# Substitutions in a minibinder against a DUF4433 domain-containing protein

The target was a DUF4433 domain-containing protein from Campylobacterota.

Target sequence: MKNLESTQVEELLQILAKKPGQRIVHFTDKKHILTKHLQDFCQHIDTQYYLYCINDNCYDEIKPLYADASHMKIIKFNLRRPRYLIQGIEYDYLIVTIDFTQEDKREFLEKCYPIIRTGGNIIILIPNSTAAQRDEWSTLLEETYYLSVNIIDNIFNDADVIVAKRMHGWGDE

Starting minibinder sequence: MTQKEIQIEIDILREDVYQSKDLENLQFARQQLIINLQEPNATPQQRREIQQLIREAEAAIAAL

This is the structural model for those sequences.
Amino acid sequence: MKNLESTQVEELLQILAKKPGQRIVHFTDKKHILTKHLQDFCQHIDTQYYLYCINDNCYDEIKPLYADASHMKIIKFNLRRPRYLIQGIEYDYLIVTIDFTQEDKREFLEKCYPIIRTGGNIIILIPNSTAAQRDEWSTLLEETYYLSVNIIDNIFNDADVIVAKRMHGWGDE
Amino acid sequence: MTQKEIQIEIDILREDVYQSKDLENLQFARQQLIINLQEPNATPQQRREIQQLIREAEAAIAAL
């Protein structure tokens, strides 16, 4: 992630709708430049940012940096929970900055699907992406019922972005 | 959820209640315990443990 620059992150954020009252959830295993930009973005447009740190080191490093930030909640989150749904809260965007070396990607995608609002997006950052990794993610997303899988490979020098959508309904929406 | 899955949640949330020292994570754990108390397949013993953990989370919040 050391190769990400502020201008590139701002270009990524143009994917996000600029309207109030939204919810963004971000699962991360590390301190990430995206967090600062998302906090600023959410504060300015009156959107709630939920940062789920999936390990103790991540949480301990990030929490002090943002302890007083408005429009932001920082939770230490365990990916092995049987389901991720919290009192029916649904998110407009689900952002992933996890390096999946020992975690089951399929199970993660299955558990994320119900917490994404119908019509909402999952956004996955893949550092040092290979064609095999892109193919694997695309296949898993399709197999776990995400639609409109798109790869964006021209924002970051050493990372790709995969965007997909949750849809439930009749037809091809 | 199955009784086994409910137990996984209880075990995770027990650690969250006993190890967390900040309001947001204690409130998160308390909220999740309340949701799990509504699980139709929870055993009476699981319900009792969830109720106890809710009280312990509330006490930890009050002690902040």
């Amino acid at each position: 992630m050391k190769n990400l620059e502020s201008t590139q992150v701002e270009e990524l954020l143009q994917i996000l709708a600029k309207k109030p009252g939204q919810r963004i959830v971000h699962f991360t295993d590390k301190k990430h430049i995206l967090t600062k930009h998302l906090q600023d973005f959410c504060q300015h447009i009156d959107t709630q940012y939920y940062l789920y740190c999936i390990n103790d080191n991540c949480y301990d490093e990030i929490k002090p940096l943002y302890a007083d930030a408005s429009h932001m909640k920082i939770i230490k989150f365990n990916l092995r929970r049987p389901r991720y749904l919290i009192q029916g809260i649904e998110y407009d965007y689900l952002i992933v900055t996890i390096d999946f070396t020992q975690e089951d990607k399929r199970e993660f995608l299955e558990k994320c699907y119900p917490i994404i609002r119908t019509g909402g997006n999952i956004i996955i950052l893949i550092p040092n992406s290979t064609a095999a990794q892109r193919d694997e993610w695309s296949t898993l997303l399709e197999e776990t019922y995400y639609l409109s899988v798109n790869i964006i490979d021209n924002i970051f020098n050493d990372a790709d972005v995969i965007v997909a959508k949750r849809m439930h309904g009749w037809g091809d929406e | 959820m199955t009784q086994k899955e409910i137990q996984i949640e209880i075990d995770i949330l027990r650690e969250d209640v006993y190890q967390s020292k900040d309001l947001e994570n204690l409130q998160f754990a308390r909220q999740q315990l309340i949701i799990n108390l509504q699980e139709p397949n929870a055993t009476p013993q699981q319900r009792r443990e969830i109720q106890q953990l809710i009280r312990e989370a509330e006490a930890a919040i009050a002690a902040l």

Every structure and effect reported here was predicted by computation, and none was measured.

(1) Mutant I8T/E9Q, modelled against the target, showed a large loss in affinity relative to the starting design, which remained the parent. Both original residues had rested against target P82, and E9 had formed a salt bridge with target R81. The mutant could not be placed reliably, so the loss of hydrophobic surface and negative charge was only a plausible explanation.

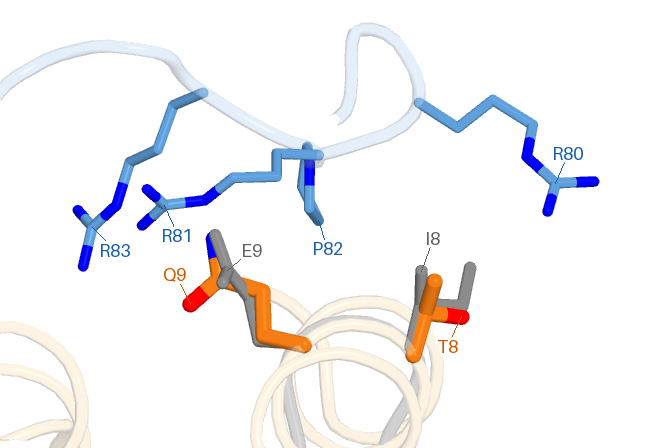
I8T and E9Q laid onto the parent's pose near target R81 and P82, with old side chains in gray, new ones in orange and target residues in blue. These views use one predicted model apiece and draw its polar contacts as dashes; the discussion ignores those that don't recur across predictions.

(2) N25Q/N36L was expected to strengthen the complex. In binder helix 2, Q25 kept the hydrogen bond to the backbone of target K76 and lay against that residue, giving up N25's contacts with target Y59 and I75. Binder D22 traded its hydrogen bond to Y59 for a salt bridge with target K63. Position 36 made no consistent contact before or after, but neither substitution was tested alone. This mutant became the parent.

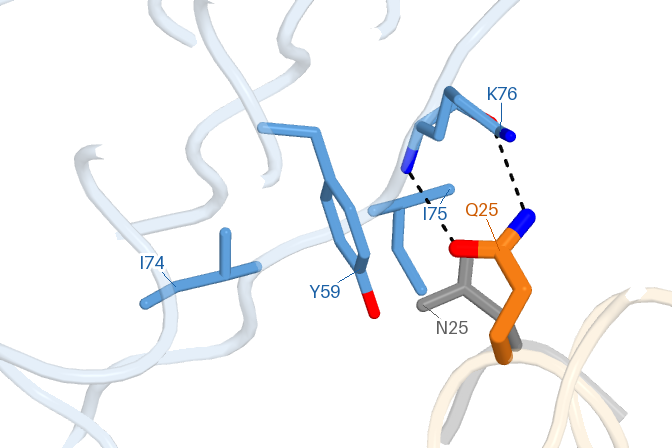
N25Q beside target Y59, I75 and K76.

(3) F28W/Q32F weakened predicted binding. In helix 2, W28 kept F28's contacts with target I75 and F77 and also reached target R81 and I86. F32 touched R81 and I86 too, but could not replace the glutamine's hydrogen bond to R81. The added aromatic surface may not have repaid the loss of that bond.

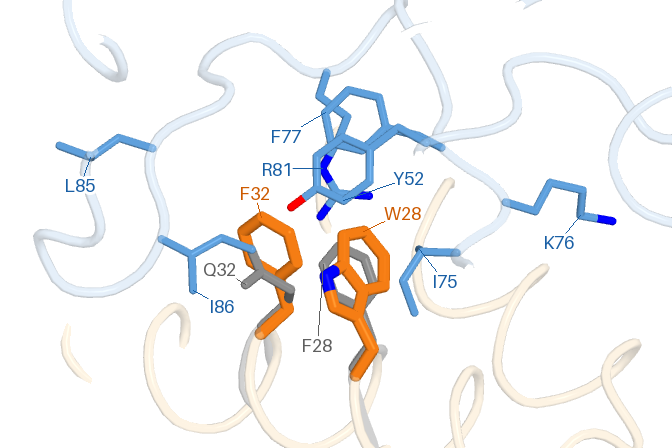
F28W and Q32F among target I75, F77, R81 and I86.

(4) The main finding for E5Y/I8F was that it greatly weakened the modelled interaction. In helix 1, Y5 still met target P82, but F8 lay against target R80 instead of the proline, and binder I12 lost contact with target R81. Two rings a helical turn apart may have been too bulky for this target loop.

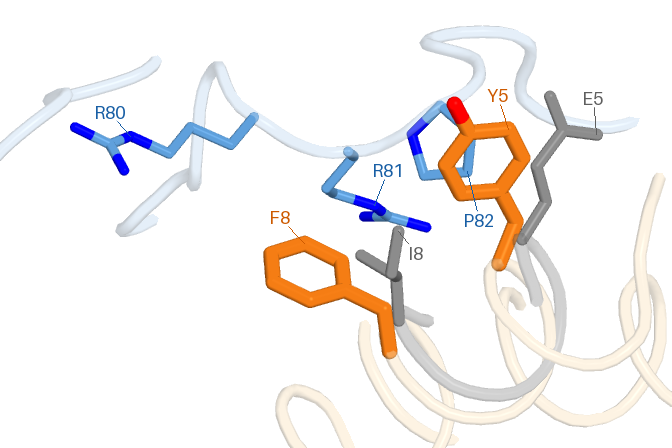
E5Y and I8F near target R80, R81 and P82.

(5) I12H rendered the binder far less potent in predicted binding. The isoleucine in helix 1 had nestled against target N78 and R81. Histidine gained a hydrogen bond to N78 but no longer touched R81. Arginine's long stem can support nonpolar packing, which probably mattered more here than the new bond.

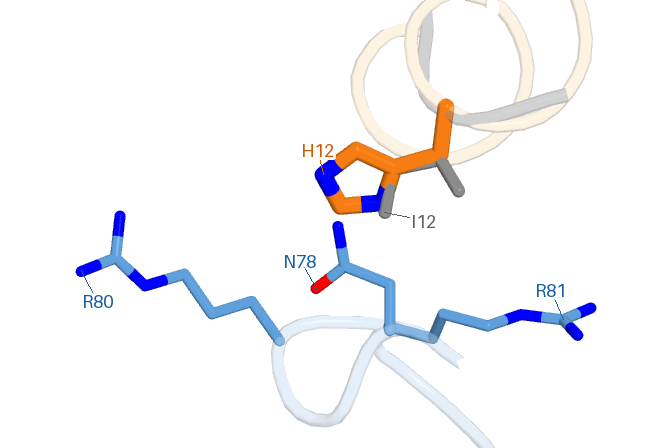
I12H beside target N78, R80 and R81.

(6) Mutant E9D, assessed against the target, gave a predicted gain in affinity. The shorter acid in helix 1 retained the salt bridge with target R81 and the contact with target P82, although it no longer lay along R81. With one fewer rotatable bond, aspartate may have held its charge in place more readily. E9D was carried forward in the new parent.

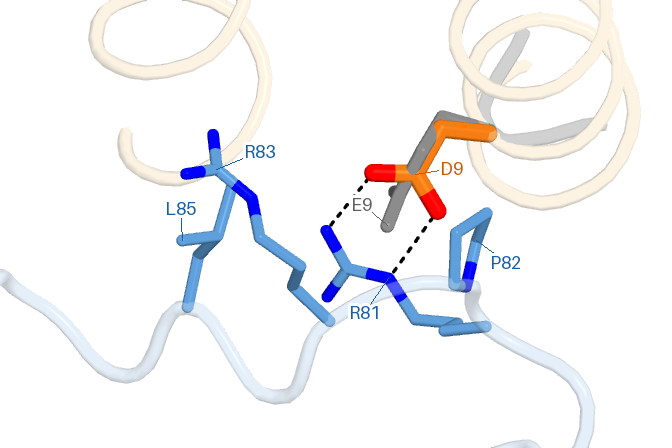
E9D near target R81, P82 and R83.

(7) E5R/Q25I was expected to weaken the complex greatly. No reliable bound arrangement emerged, leaving the new contacts unknown. In the parent, E5 had touched target P82, and Q25 had hydrogen bonded to the backbone of target K76. Positive charge near an arginine-rich loop could have been harmful, as could isoleucine's inability to form side-chain hydrogen bonds.

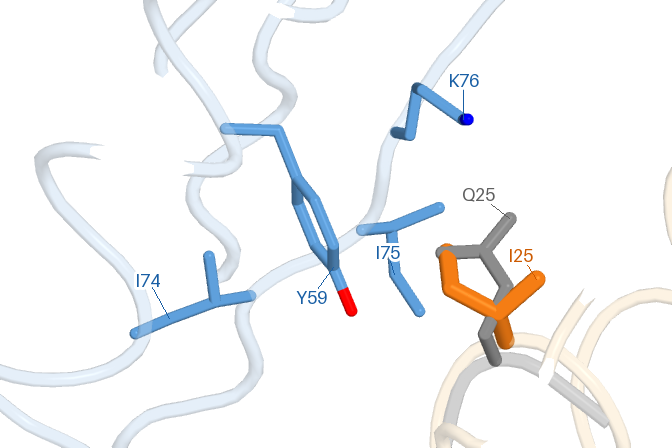
Q25I laid onto the parent's pose beside target Y59, I75 and K76.

(8) I12L/Q32M reduced computed binding. L12 touched target N78, R80 and R81, just as isoleucine had. M32 lost the hydrogen bond to R81 and met target I86 instead, while binder I8 lost contact with target P82. As with Q32F, the missing bond was a possible cause, although the accompanying substitution could also have contributed.

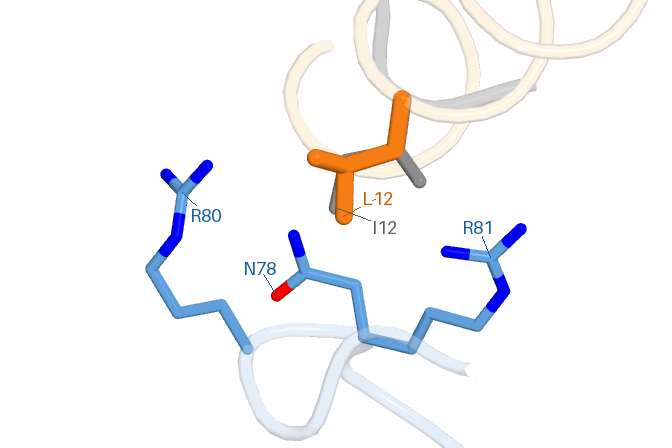
I12L beside target N78, R80 and R81.

(9) The thing to know about I8N/E24D was that it weakened the predicted interaction. Polar N8 only grazed target R80 and P82, whereas isoleucine had packed against the proline. In helix 2, E24 had formed a salt bridge with target K63 and a hydrogen bond to the backbone of target I74. D24 lost both and paired with target K73, suggesting that glutamate's reach was useful.

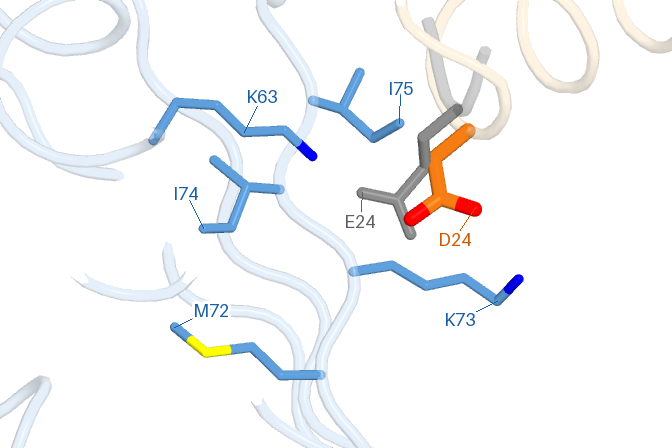
E24D among target K63, K73 and I74.

(10) D22T/E24D made the binder less potent in modelled binding. T22, in the loop before helix 2, scarcely reached target Y59 and K63. D24 still lay against target K73 but lacked the bond to the backbone of target I74. Both salt bridges to K63 disappeared, which probably contributed to the loss.

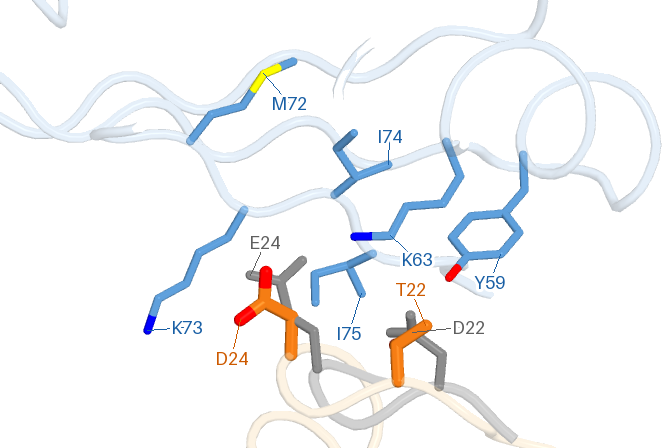
D22T and E24D near target Y59, K63, K73 and I74.

(11) Mutant A29V/I35L, modelled against the target, gained affinity. In helix 2, I35 had touched only target Q87, whereas L35 spanned target L85, I86 and Q87. Binder L13 also came against target R81, and binder L36 against L85. Leucine's shape may have suited this loop better, although V29, which like alanine had no lasting target contact, could have helped indirectly. Both substitutions entered the parent.

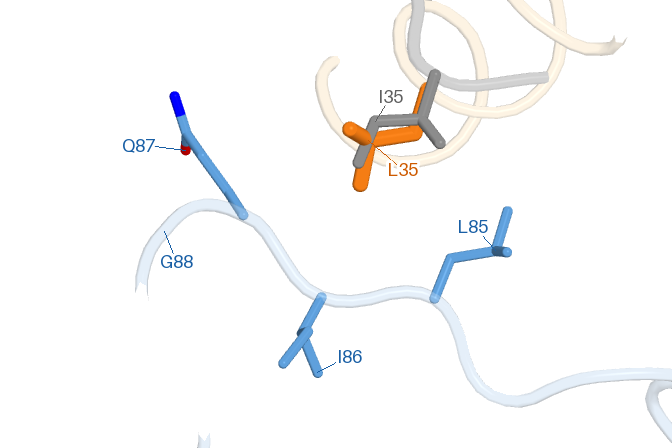
I35L beside target L85, I86 and Q87.

(12) I12F/L35Y was expected to leave the complex much weaker. F12 kept isoleucine's contacts and added target R80, but Y35 lost target L85. Binder L13 and Q32 stopped packing against target R81, and Q32 lost a hydrogen bond to the L85 backbone. The larger rings seemed to disturb their neighbors.

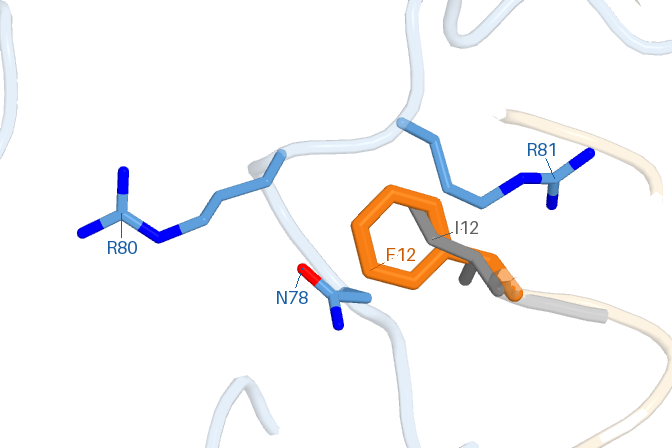
I12F near target N78, R80 and R81.

(13) I12S/E39A sharply weakened predicted binding. Serine hydrogen bonded to target N78 but gave up isoleucine's packing against target N78 and R81. In the loop after helix 2, alanine removed the salt bridge with target R83. Either loss could have mattered, and binder M1, L13 and D22 also shed contacts.

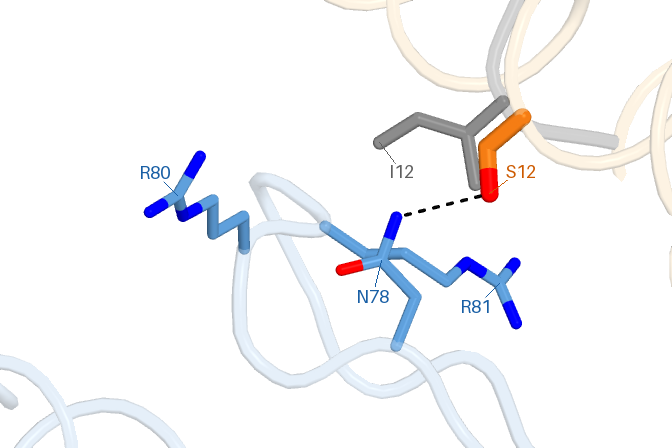
I12S beside target N78, R80 and R81.

(14) The key point about D9E/L35Y was that it greatly weakened the computed interaction. E9 kept the salt bridge with target R81 but reversed an earlier favorable substitution. Y35 touched only target Q87, losing target L85 and I86. Binder Q32 again lost its bond to the L85 backbone, suggesting that tyrosine fitted poorly in both mutants that carried it.

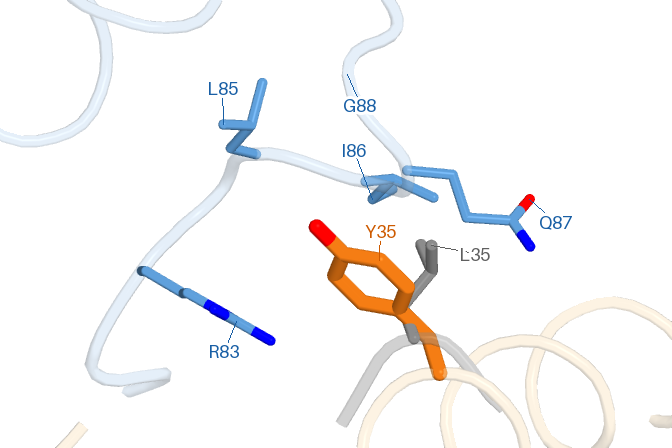
L35Y near target L85, I86 and Q87.

(15) M1R/L13K rendered the binder far less potent in predicted binding. In the parent, the terminal M1 had rested on target P82 and R83, and L13 in helix 1 on target R81. The mutant's placement was too uncertain to assign contacts, but repulsion between the new positive charges and those arginines was a reasonable inference.

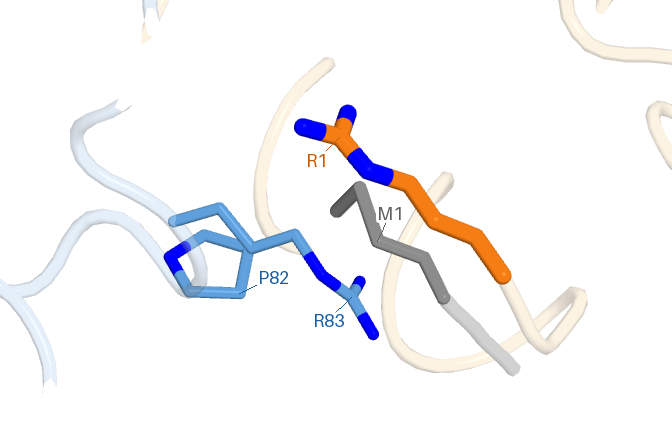
M1R beside target P82 and R83.

(16) Mutant I12A, evaluated against the target, showed a large predicted loss in affinity. Alanine hardly reached target N78 and R81, and binder L13, F28 and Q32 each lost a contact. This single substitution suggested that isoleucine's bulk helped seat both helices on the target.

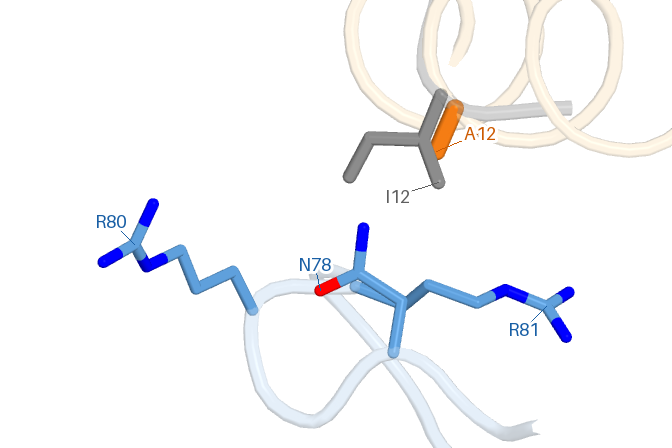
I12A near target N78, R80 and R81.

(17) E5Y/D9Q was expected to destabilize the complex severely. Both parent residues had touched target P82, and neutral glutamine could not reproduce D9's salt bridge with target R81. As with the earlier glutamine at position 9, no dependable bound structure emerged. That pointed to a need for the charge, though neither mutant isolated it.

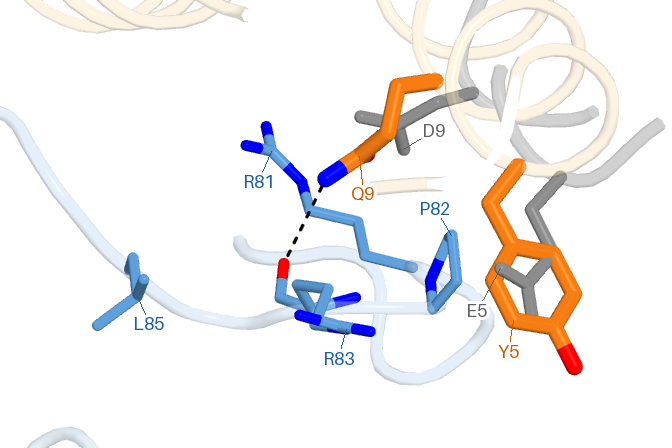
E5Y and D9Q near target R81, P82 and R83.

(18) What stood out about M1F/F28W was that it greatly weakened the modelled interaction. F1 kept methionine's contacts with target P82 and R83, while W28 kept target I75 and F77 but lost target Y52. Binder E24 lost its bond to the target backbone, and binder L13 and Q32 their packing against target R81. Tryptophan may have shifted helix 2, although M1F could have shared responsibility.

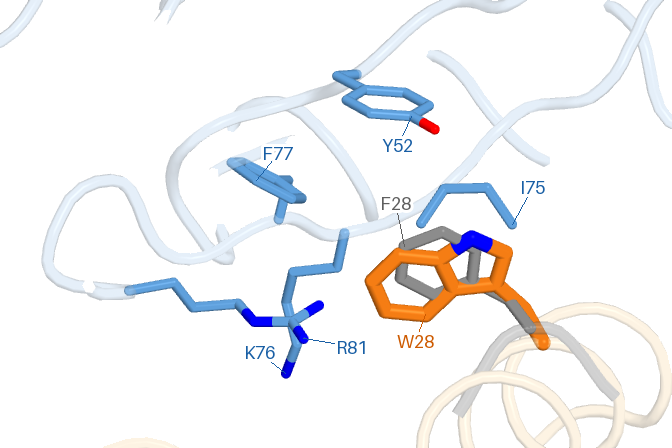
F28W among target Y52, I75 and F77.

(19) L13K/E24D left the binder much less potent in computed binding. K13 put a positive charge close to target R81, and binder D9 lost its salbridge there, consistent with repulsion disturbing the site. D24 paired with target K63 and K73 but again lacked the hydrogen bond to the backbone of target I74.

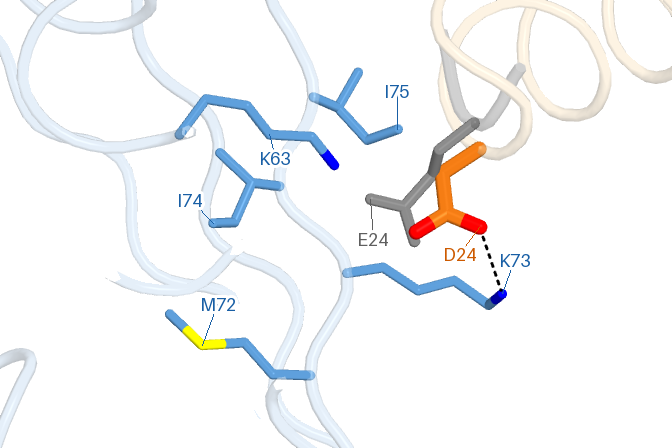
E24D beside target K63, K73 and I74.

The best design was mutant 11, which carried E9D, N25Q, A29V, I35L and N36L. It was predicted to bind far better than the starting design, with a confidently modelled interface.

Final sequence: MTQKEIQIDIDILREDVYQSKDLEQLQFVRQQLILLLQEPNATPQQRREIQQLIREAEAAIAAL

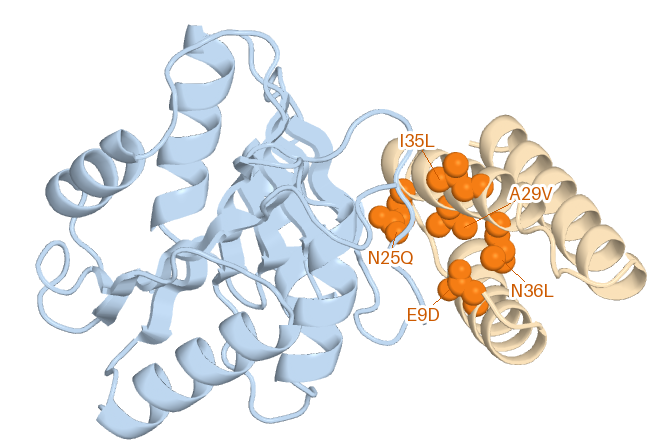
The final complex, with the target in pale blue, the binder in pale orange and the side chains that differ from the start as orange spheres.

The predictions favored a binder that met the target's arginine-rich loop with acids and aliphatic side chains. The clearest evidence came from binder position 9, where aspartate outperformed glutamate beside target R81, and position 12, where isoleucine far outperformed histidine and alanine against target N78 and R81. Binder M1, I8 and L13 supplied nonpolar contacts around them, and binder E39 paired with target R83.

On helix 2, where the evidence came from paired substitutions, the predictions favored E24 reaching target K63 and the I74 backbone, Q25 bonding to the backbone of target K76, and Q32 bonding to target R81 and the L85 backbone. They also favored F28 against target Y52, I75 and F77, and L35 across target L85 to Q87. They disfavored mutants that added positive charge at binder positions 1, 5 or 13, removed the acid at 9, shortened E24, or introduced larger aromatic side chains at the interface.